# Designing a minibinder against a MarR family regulator

The target is a transcriptional regulator of the MarR family, a group of DNA-binding proteins.

Target sequence: MAACACSSIRKAARAVTELYDGILKPSGLRVTQFALLHVLASAGSTTITRLGQILVIDRTTMTRNLKPLVNQGLITIEAGQDQRTRVVTLTPSGREALAKALPLWEKAQTRVVEGLGRQRWSTLLADLSAVMALARLE

Starting binder, 64 residues: SEEEKNKELAIAIYRSQIRFLVRFAGNKSKEEIRREFRNYLSVFGFPPGFEEEVEKVFEEIINQ

Here is the predicted structure of the unmutated complex.
Amino acid sequence: MAACACSSIRKAARAVTELYDGILKPSGLRVTQFALLHVLASAGSTTITRLGQILVIDRTTMTRNLKPLVNQGLITIEAGQDQRTRVVTLTPSGREALAKALPLWEKAQTRVVEGLGRQRWSTLLADLSAVMALARLE
Amino acid sequence: SEEEKNKELAIAIYRSQIRFLVRFAGNKSKEEIRREFRNYLSVFGFPPGFEEEVEKVFEEIINQ
């Protein structure tokens, strides 16, 4: 029988996460933390809602993922003009951590793309995008 | 200054992303690569006020 799509994707994501976490270890960041800081550096300060939209992460999971970064002093979270709005900002320490992590992330990215090959990498990205688009249909 | 450090980091991030876009483009034309770069920007945005610098970095790399 055909393999379960959900299980197959989750196994691949877990394996790649472990690879990136291992390579990122000298930076002190896990790959999920790197992604959060990377968005903040690229987009600037933004709301938890917007950050979740960019990263495709629900609000409850986002709040849980942000807490360790606040505790480490890598980000701050403050009320916006509307008290319901929470604005996430990268700190100087967060910038330093991200700058240290960036070349390590590039090493991980290079290993995956070169290991898979450019054509397969391009196809994989297209297929993952299609799966995400299919999942959003209501 | 903190503003200059923010700018330097944002430029480094965009430089990194553009290098990967170009390095792994395969047979894509420069126009296809530019279109993908624009898609990246639509998701992550520009650092405020640095649009021209990001465009310069893109042109430097794509023409290497």

The site is mostly helical. The binder's first helix runs across target H38 and A41 and along the target's stretch from R95 to R118, while binder F44, in the second helix, rests against target V39, S42 and I54.

All structures and outcomes here are computed, so a prediction decides each verdict in place of an experiment. Every edit is to the binder, and each mutant is compared with the parent sequence, the best design so far.

## The first helix and its aromatic residues

What does L9F/F20H/R23N do to the starting design?

Result: It is predicted to be deleterious. In the parent sequence, L9 nestles among target A41, R95, L98 and A99, F20 covers target W105, E106 and Q109, and R23 bonds with target T110 and E114. The mutant cannot be placed reliably, and no single edit can be blamed.

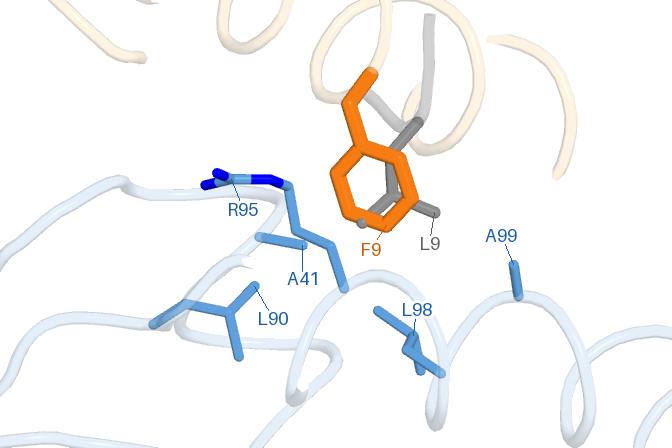
L9F near target A41, R95, L98 and A99, with the old side chain gray, the new one orange and target residues blue. These views use one predicted model apiece and draw its polar contacts as dashes; the description keeps to bonds found in a majority of the models.

How does R23H fare?

Result: The edit is predicted to be neutral. Arginine's hydrogen bond to target T110 and salt bridge with E114 give way to a backbone hydrogen bond with target R118. The salt bridge appears dispensable here.

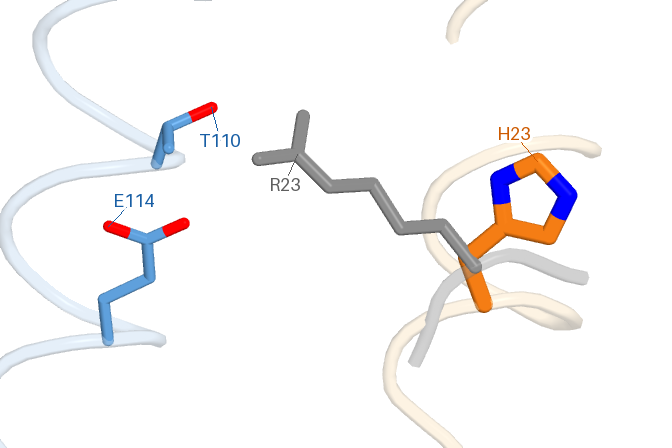
R23H beside target T110 and E114.

What comes of A12E/F24Q/N39D?

Result: The calculation finds little difference. Q24 keeps phenylalanine's contact with target V113 and meets R118 through a backbone hydrogen bond as the binder shifts. E12 loses alanine's faint contact with target L102, and position 39 stays clear of the target. The starting design remains the parent sequence.

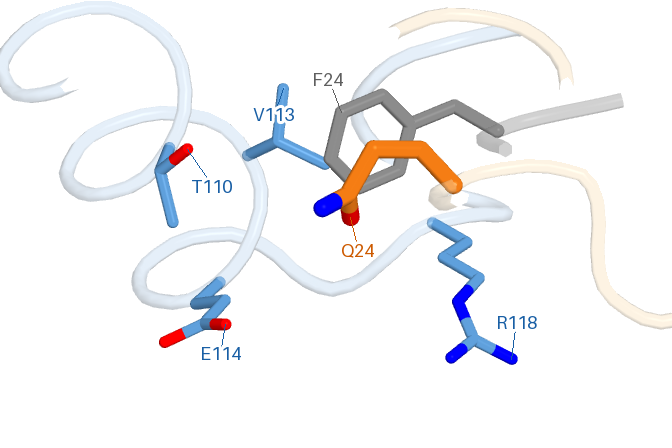
F24Q among target T110, V113, E114 and R118.

And F20H alone?

Result: It is computed to be favorable and joins the parent sequence. Phenylalanine lies over target W105, E106 and Q109, whereas histidine sits against Q109 and T110. The binder resettles, bringing its N6 and A10 against target A41. A smaller, polar ring plausibly suits these polar neighbors, so the first mutant's setback probably involves its other edits.

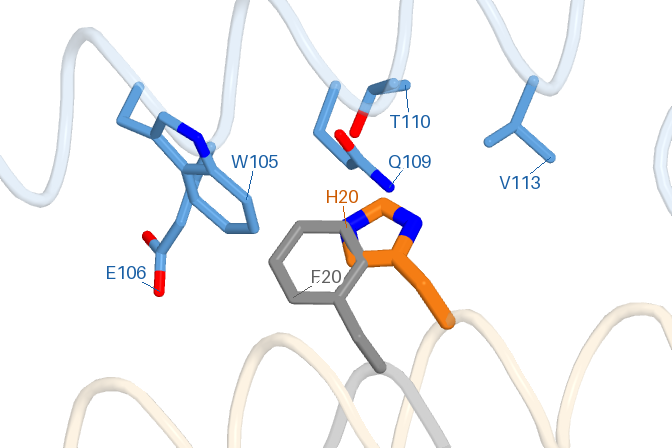
F20H beside target W105, E106, Q109, T110 and V113.

What happens with K5P?

Result: The calculation strongly disfavors it. K5 leans against target R95 despite their shared positive charge, and with proline no dependable complex emerges. Proline may disturb the start of the helix in this particular sequence, but the contacts do not establish a cause.

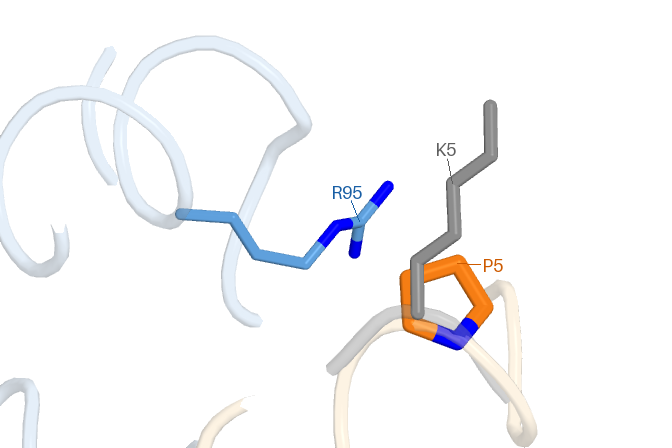
K5P next to target R95.

## The loop and the second helix

How does F50M, in the loop after the second helix, compare?

Result: This mutant is predicted to bind more tightly and becomes the parent sequence. Both side chains touch target S42, but the surroundings change. Binder P47 leaves target S42 and A43, P48 makes backbone hydrogen bonds with both, and binder K7 bonds to that serine's backbone. Flexible methionine may let the loop settle more closely.

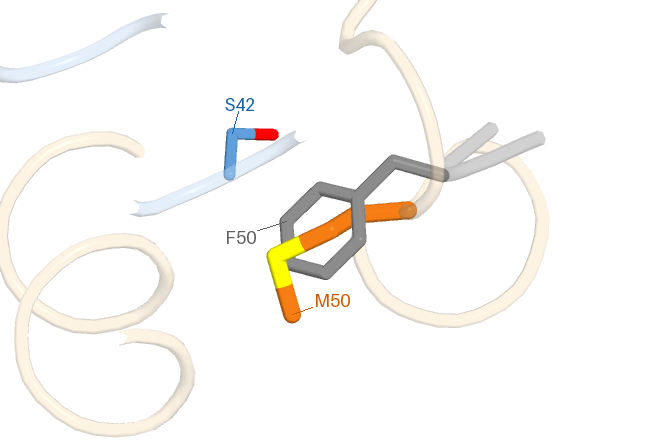
F50M against target S42.

What is the effect of N39D alone?

Result: It is computed to be highly unfavorable. N39 only grazes target S129, yet the aspartate version has no trustworthy placement. So light a contact does not explain the size of the change.

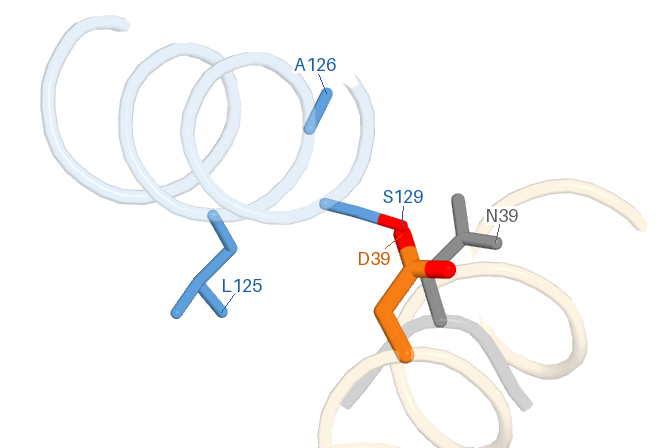
N39D near target L125, A126 and S129, with the mutant laid onto the earlier design's pose.

## Along the face of the first helix

What follows from I13V?

Result: Much weaker binding is predicted. I13 reaches target F34, H38, L98 and L102, while valine retains only H38 of these. The binder shifts, losing contacts made by its K5, N6 and K7. Valine is just one carbon smaller, which suggests that this largely hydrophobic pocket needs isoleucine's full reach.

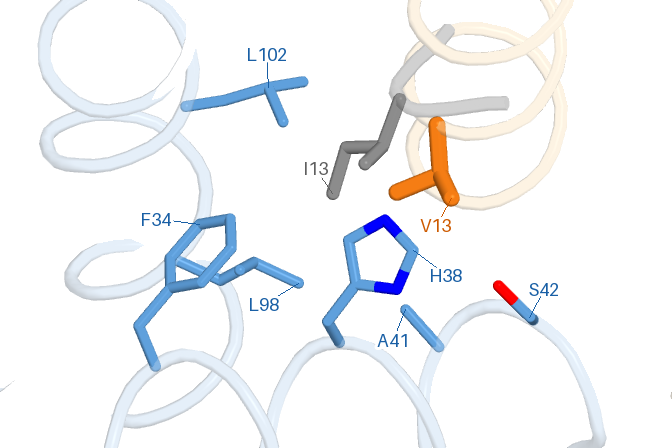
I13V among target F34, H38, L98 and L102.

How does N6Y/K7R/F44W turn out?

Result: The combination is predicted to be severely deleterious. In the parent sequence, N6 touches target A41 and hydrogen-bonds to R95, K7 bonds to the backbone of target S42, and F44 skims target L125. No credible arrangement is found for the mutant. Every replacement is larger, so crowding is possible, but the effects cannot be separated.

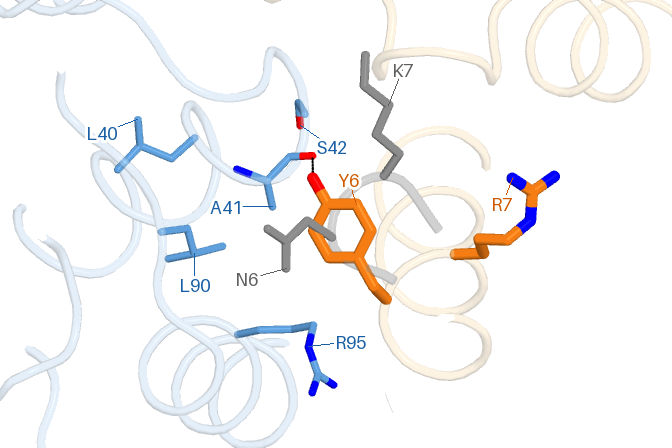
N6Y and K7R near target L40, A41, S42, L90 and R95.

What about K5R/S16N/R23A?

Result: It is heavily disfavored by the calculation. S16's hydrogen bond to target E106 and R23's salt bridge with E114 both vanish. The binder moves, leaving R5 brushing target A133 and R136 and breaking H20's hydrogen bond to target T110. Since R23H is tolerated, S16N is a reasonable suspect, though it is not tested alone.

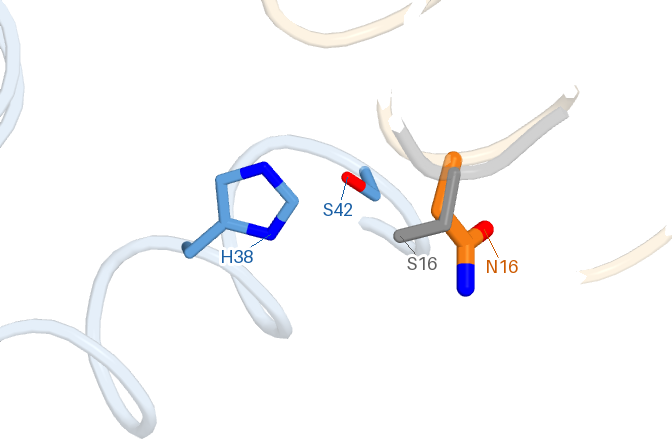
S16N with target H38 and S42, the old binder laid onto the new pose.

Where does K5I/Q17H/E36D lead?

Result: This mutant is predicted to bind far more weakly. Locally, little is lost: I5 still touches target R95, H17 adds target Q109 to glutamine's contact with W105, and D36 keeps the hydrogen bond to target S122. Elsewhere, binder K7 and Y14 lose their hydrogen bonds to target S42. That may contribute, but the responsible edit is unknown.

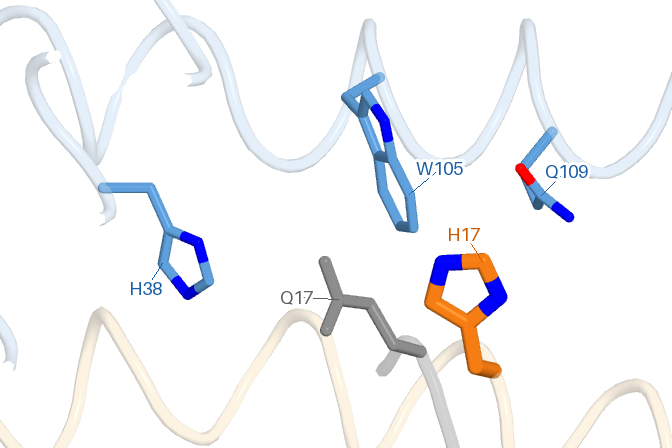
Q17H beside target H38, W105 and Q109.

## The flanks and center of the interface

What does K5R/E36Q/F44E do?

Result: It is favored by the calculation, and all three edits enter the parent sequence. R5 lies against target R95 as lysine does, Q36 trades a hydrogen bond to target S122 for light contact with W121, S122 and L125, and E44 gives up a faint touch on L125. Meanwhile binder H20 gains target V113 and a hydrogen bond to T110's backbone, and binder N39 settles against L125. The benefit may be indirect and cannot be assigned to one edit.

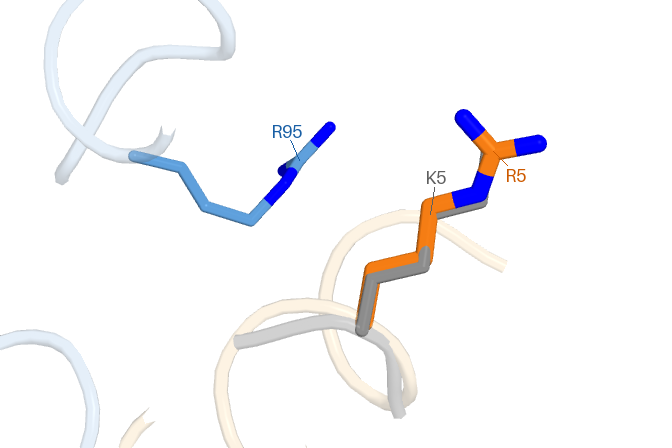
K5R alongside target R95.

How does I13A compare?

Result: It is computed to be very unfavorable. Alanine keeps target H38 but cannot reach L98 or L102, and binder K7 and Y14 let go of target S42. Added bonds from binder R23 to target E114 and from Q36 to S122 do not compensate. As with valine, an underfilled pocket is the likely reason.

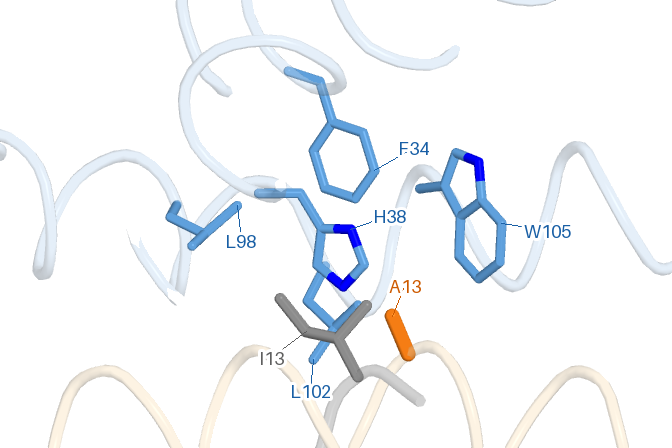
I13A among target F34, H38, L98, L102 and W105.

What is the outcome of R5A/F24M/P48E?

Result: Weaker binding is predicted. A5 still touches target R95, M24 adds target G117 and a backbone hydrogen bond with R118, and E48 keeps proline's backbone hydrogen bonds while forming a salt bridge with target R50. However, E48 no longer nestles against target S42, binder N6 leaves target L90, and H20 loses its bond to T110's backbone. New contacts evidently need not improve a design.

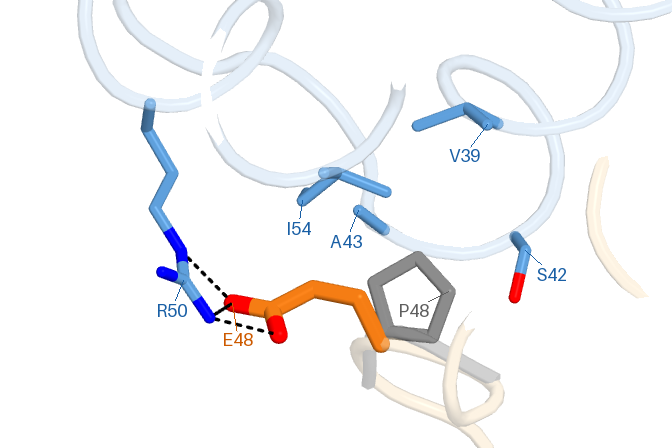
P48E near target V39, S42, A43, R50 and I54.

What does N39D do in the present parent sequence?

Result: It is predicted to be neutral and is not carried forward. Aspartate lies against target L125, A126 and S129 just as asparagine does. The same edit is strongly disfavored before K5R/E36Q/F44E, so its effect seems to depend on the surrounding sequence.

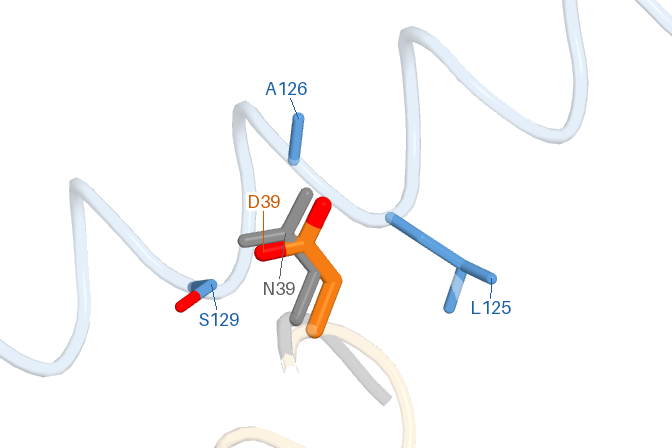
N39D against target L125, A126 and S129.

How does L9V fare?

Result: The computed outcome is about the same, and leucine stays. Valine keeps target R95, L98 and A99, although binder K7 loses its hydrogen bond and H20 some of its contacts. This position appears to accept a shorter hydrophobic side chain more readily than position 13.

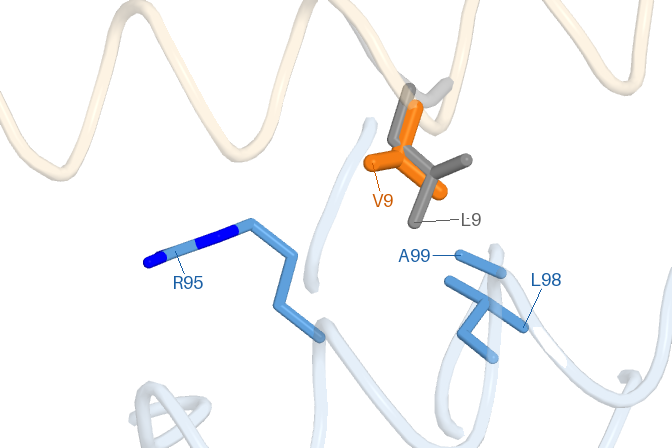
L9V beside target R95, L98 and A99.

What about N27D, in the loop between the first two helices?

Result: The calculation neither favors nor disfavors it. Neither residue makes lasting contact with the target, which probably explains why the added charge matters little. N27 is retained.

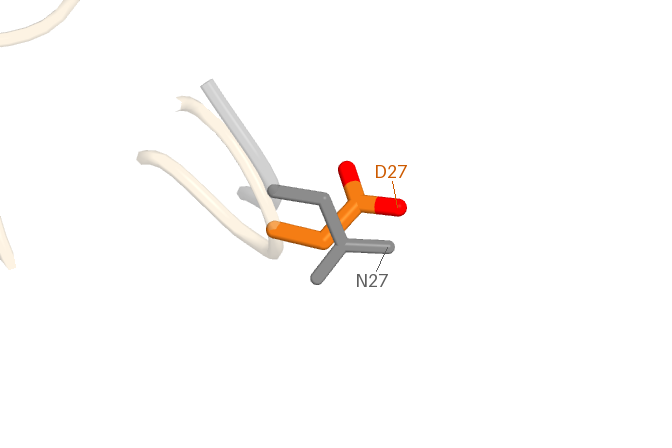
N27D, with no target residue close enough to be drawn.

What comes of R5P/Q36I/N39D?

Result: The set is predicted to be neutral, leaving the parent sequence unchanged. P5 touches target R95, I36 rests on target S122, and D39 keeps asparagine's neighbors. Proline at position 5 is tolerated here, so its earlier penalty cannot reflect a general rule about this helix.

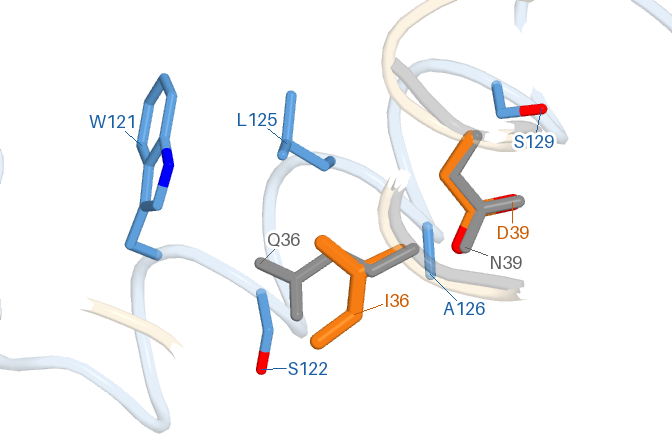
Q36I and N39D near target W121, S122, L125, A126 and S129.

## What the target wants from a binder

The best design carries K5R/F20H/E36Q/F44E/F50M. It ranks far above the start, and its interface is predicted with confidence.

Final sequence: SEEERNKELAIAIYRSQIRHLVRFAGNKSKEEIRRQFRNYLSVEGFPPGMEEEVEKVFEEIINQ

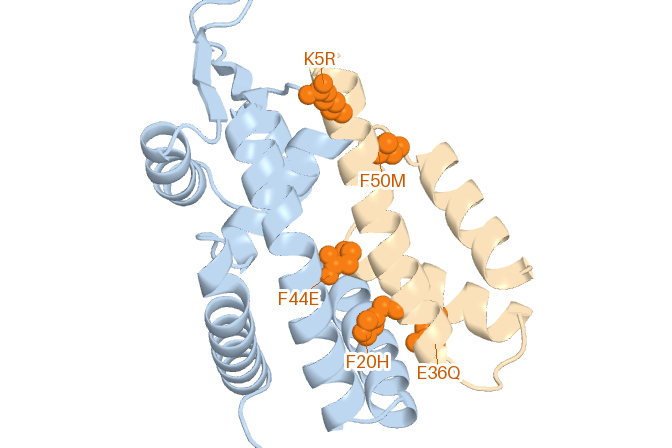
The whole final complex, with the target pale blue, the binder pale orange and side chains that differ from the start as orange spheres.

The predictions favor a first helix anchored by a full-sized hydrophobic side chain, I13, against target H38, L98 and L102. Binder position 9 accepts leucine or valine beside target L98 and A99. At position 20, polar histidine is preferred to phenylalanine near target Q109 and T110. At position 50, methionine is preferred to phenylalanine, with the backbone of binder P48 bonding to target S42 and A43.

The favored design also keeps hydrogen bonds from binder N6 to target R95, from K7 and Y14 to target S42, and from S16 to target E106, though no single edit isolates their value. Binder F24 covers target V113, while N39 and V43 lie along target L125 and S129.

Above all, the calculations argue against shrinking I13. They also suggest caution with enlarging positions 6, 7 and 44 together, replacing S16, or loosening the hold on target S42. Binder positions 23 and 27 look more forgiving, while proline at 5 and aspartate at 39 are tolerated only in some sequences and bring no predicted gain.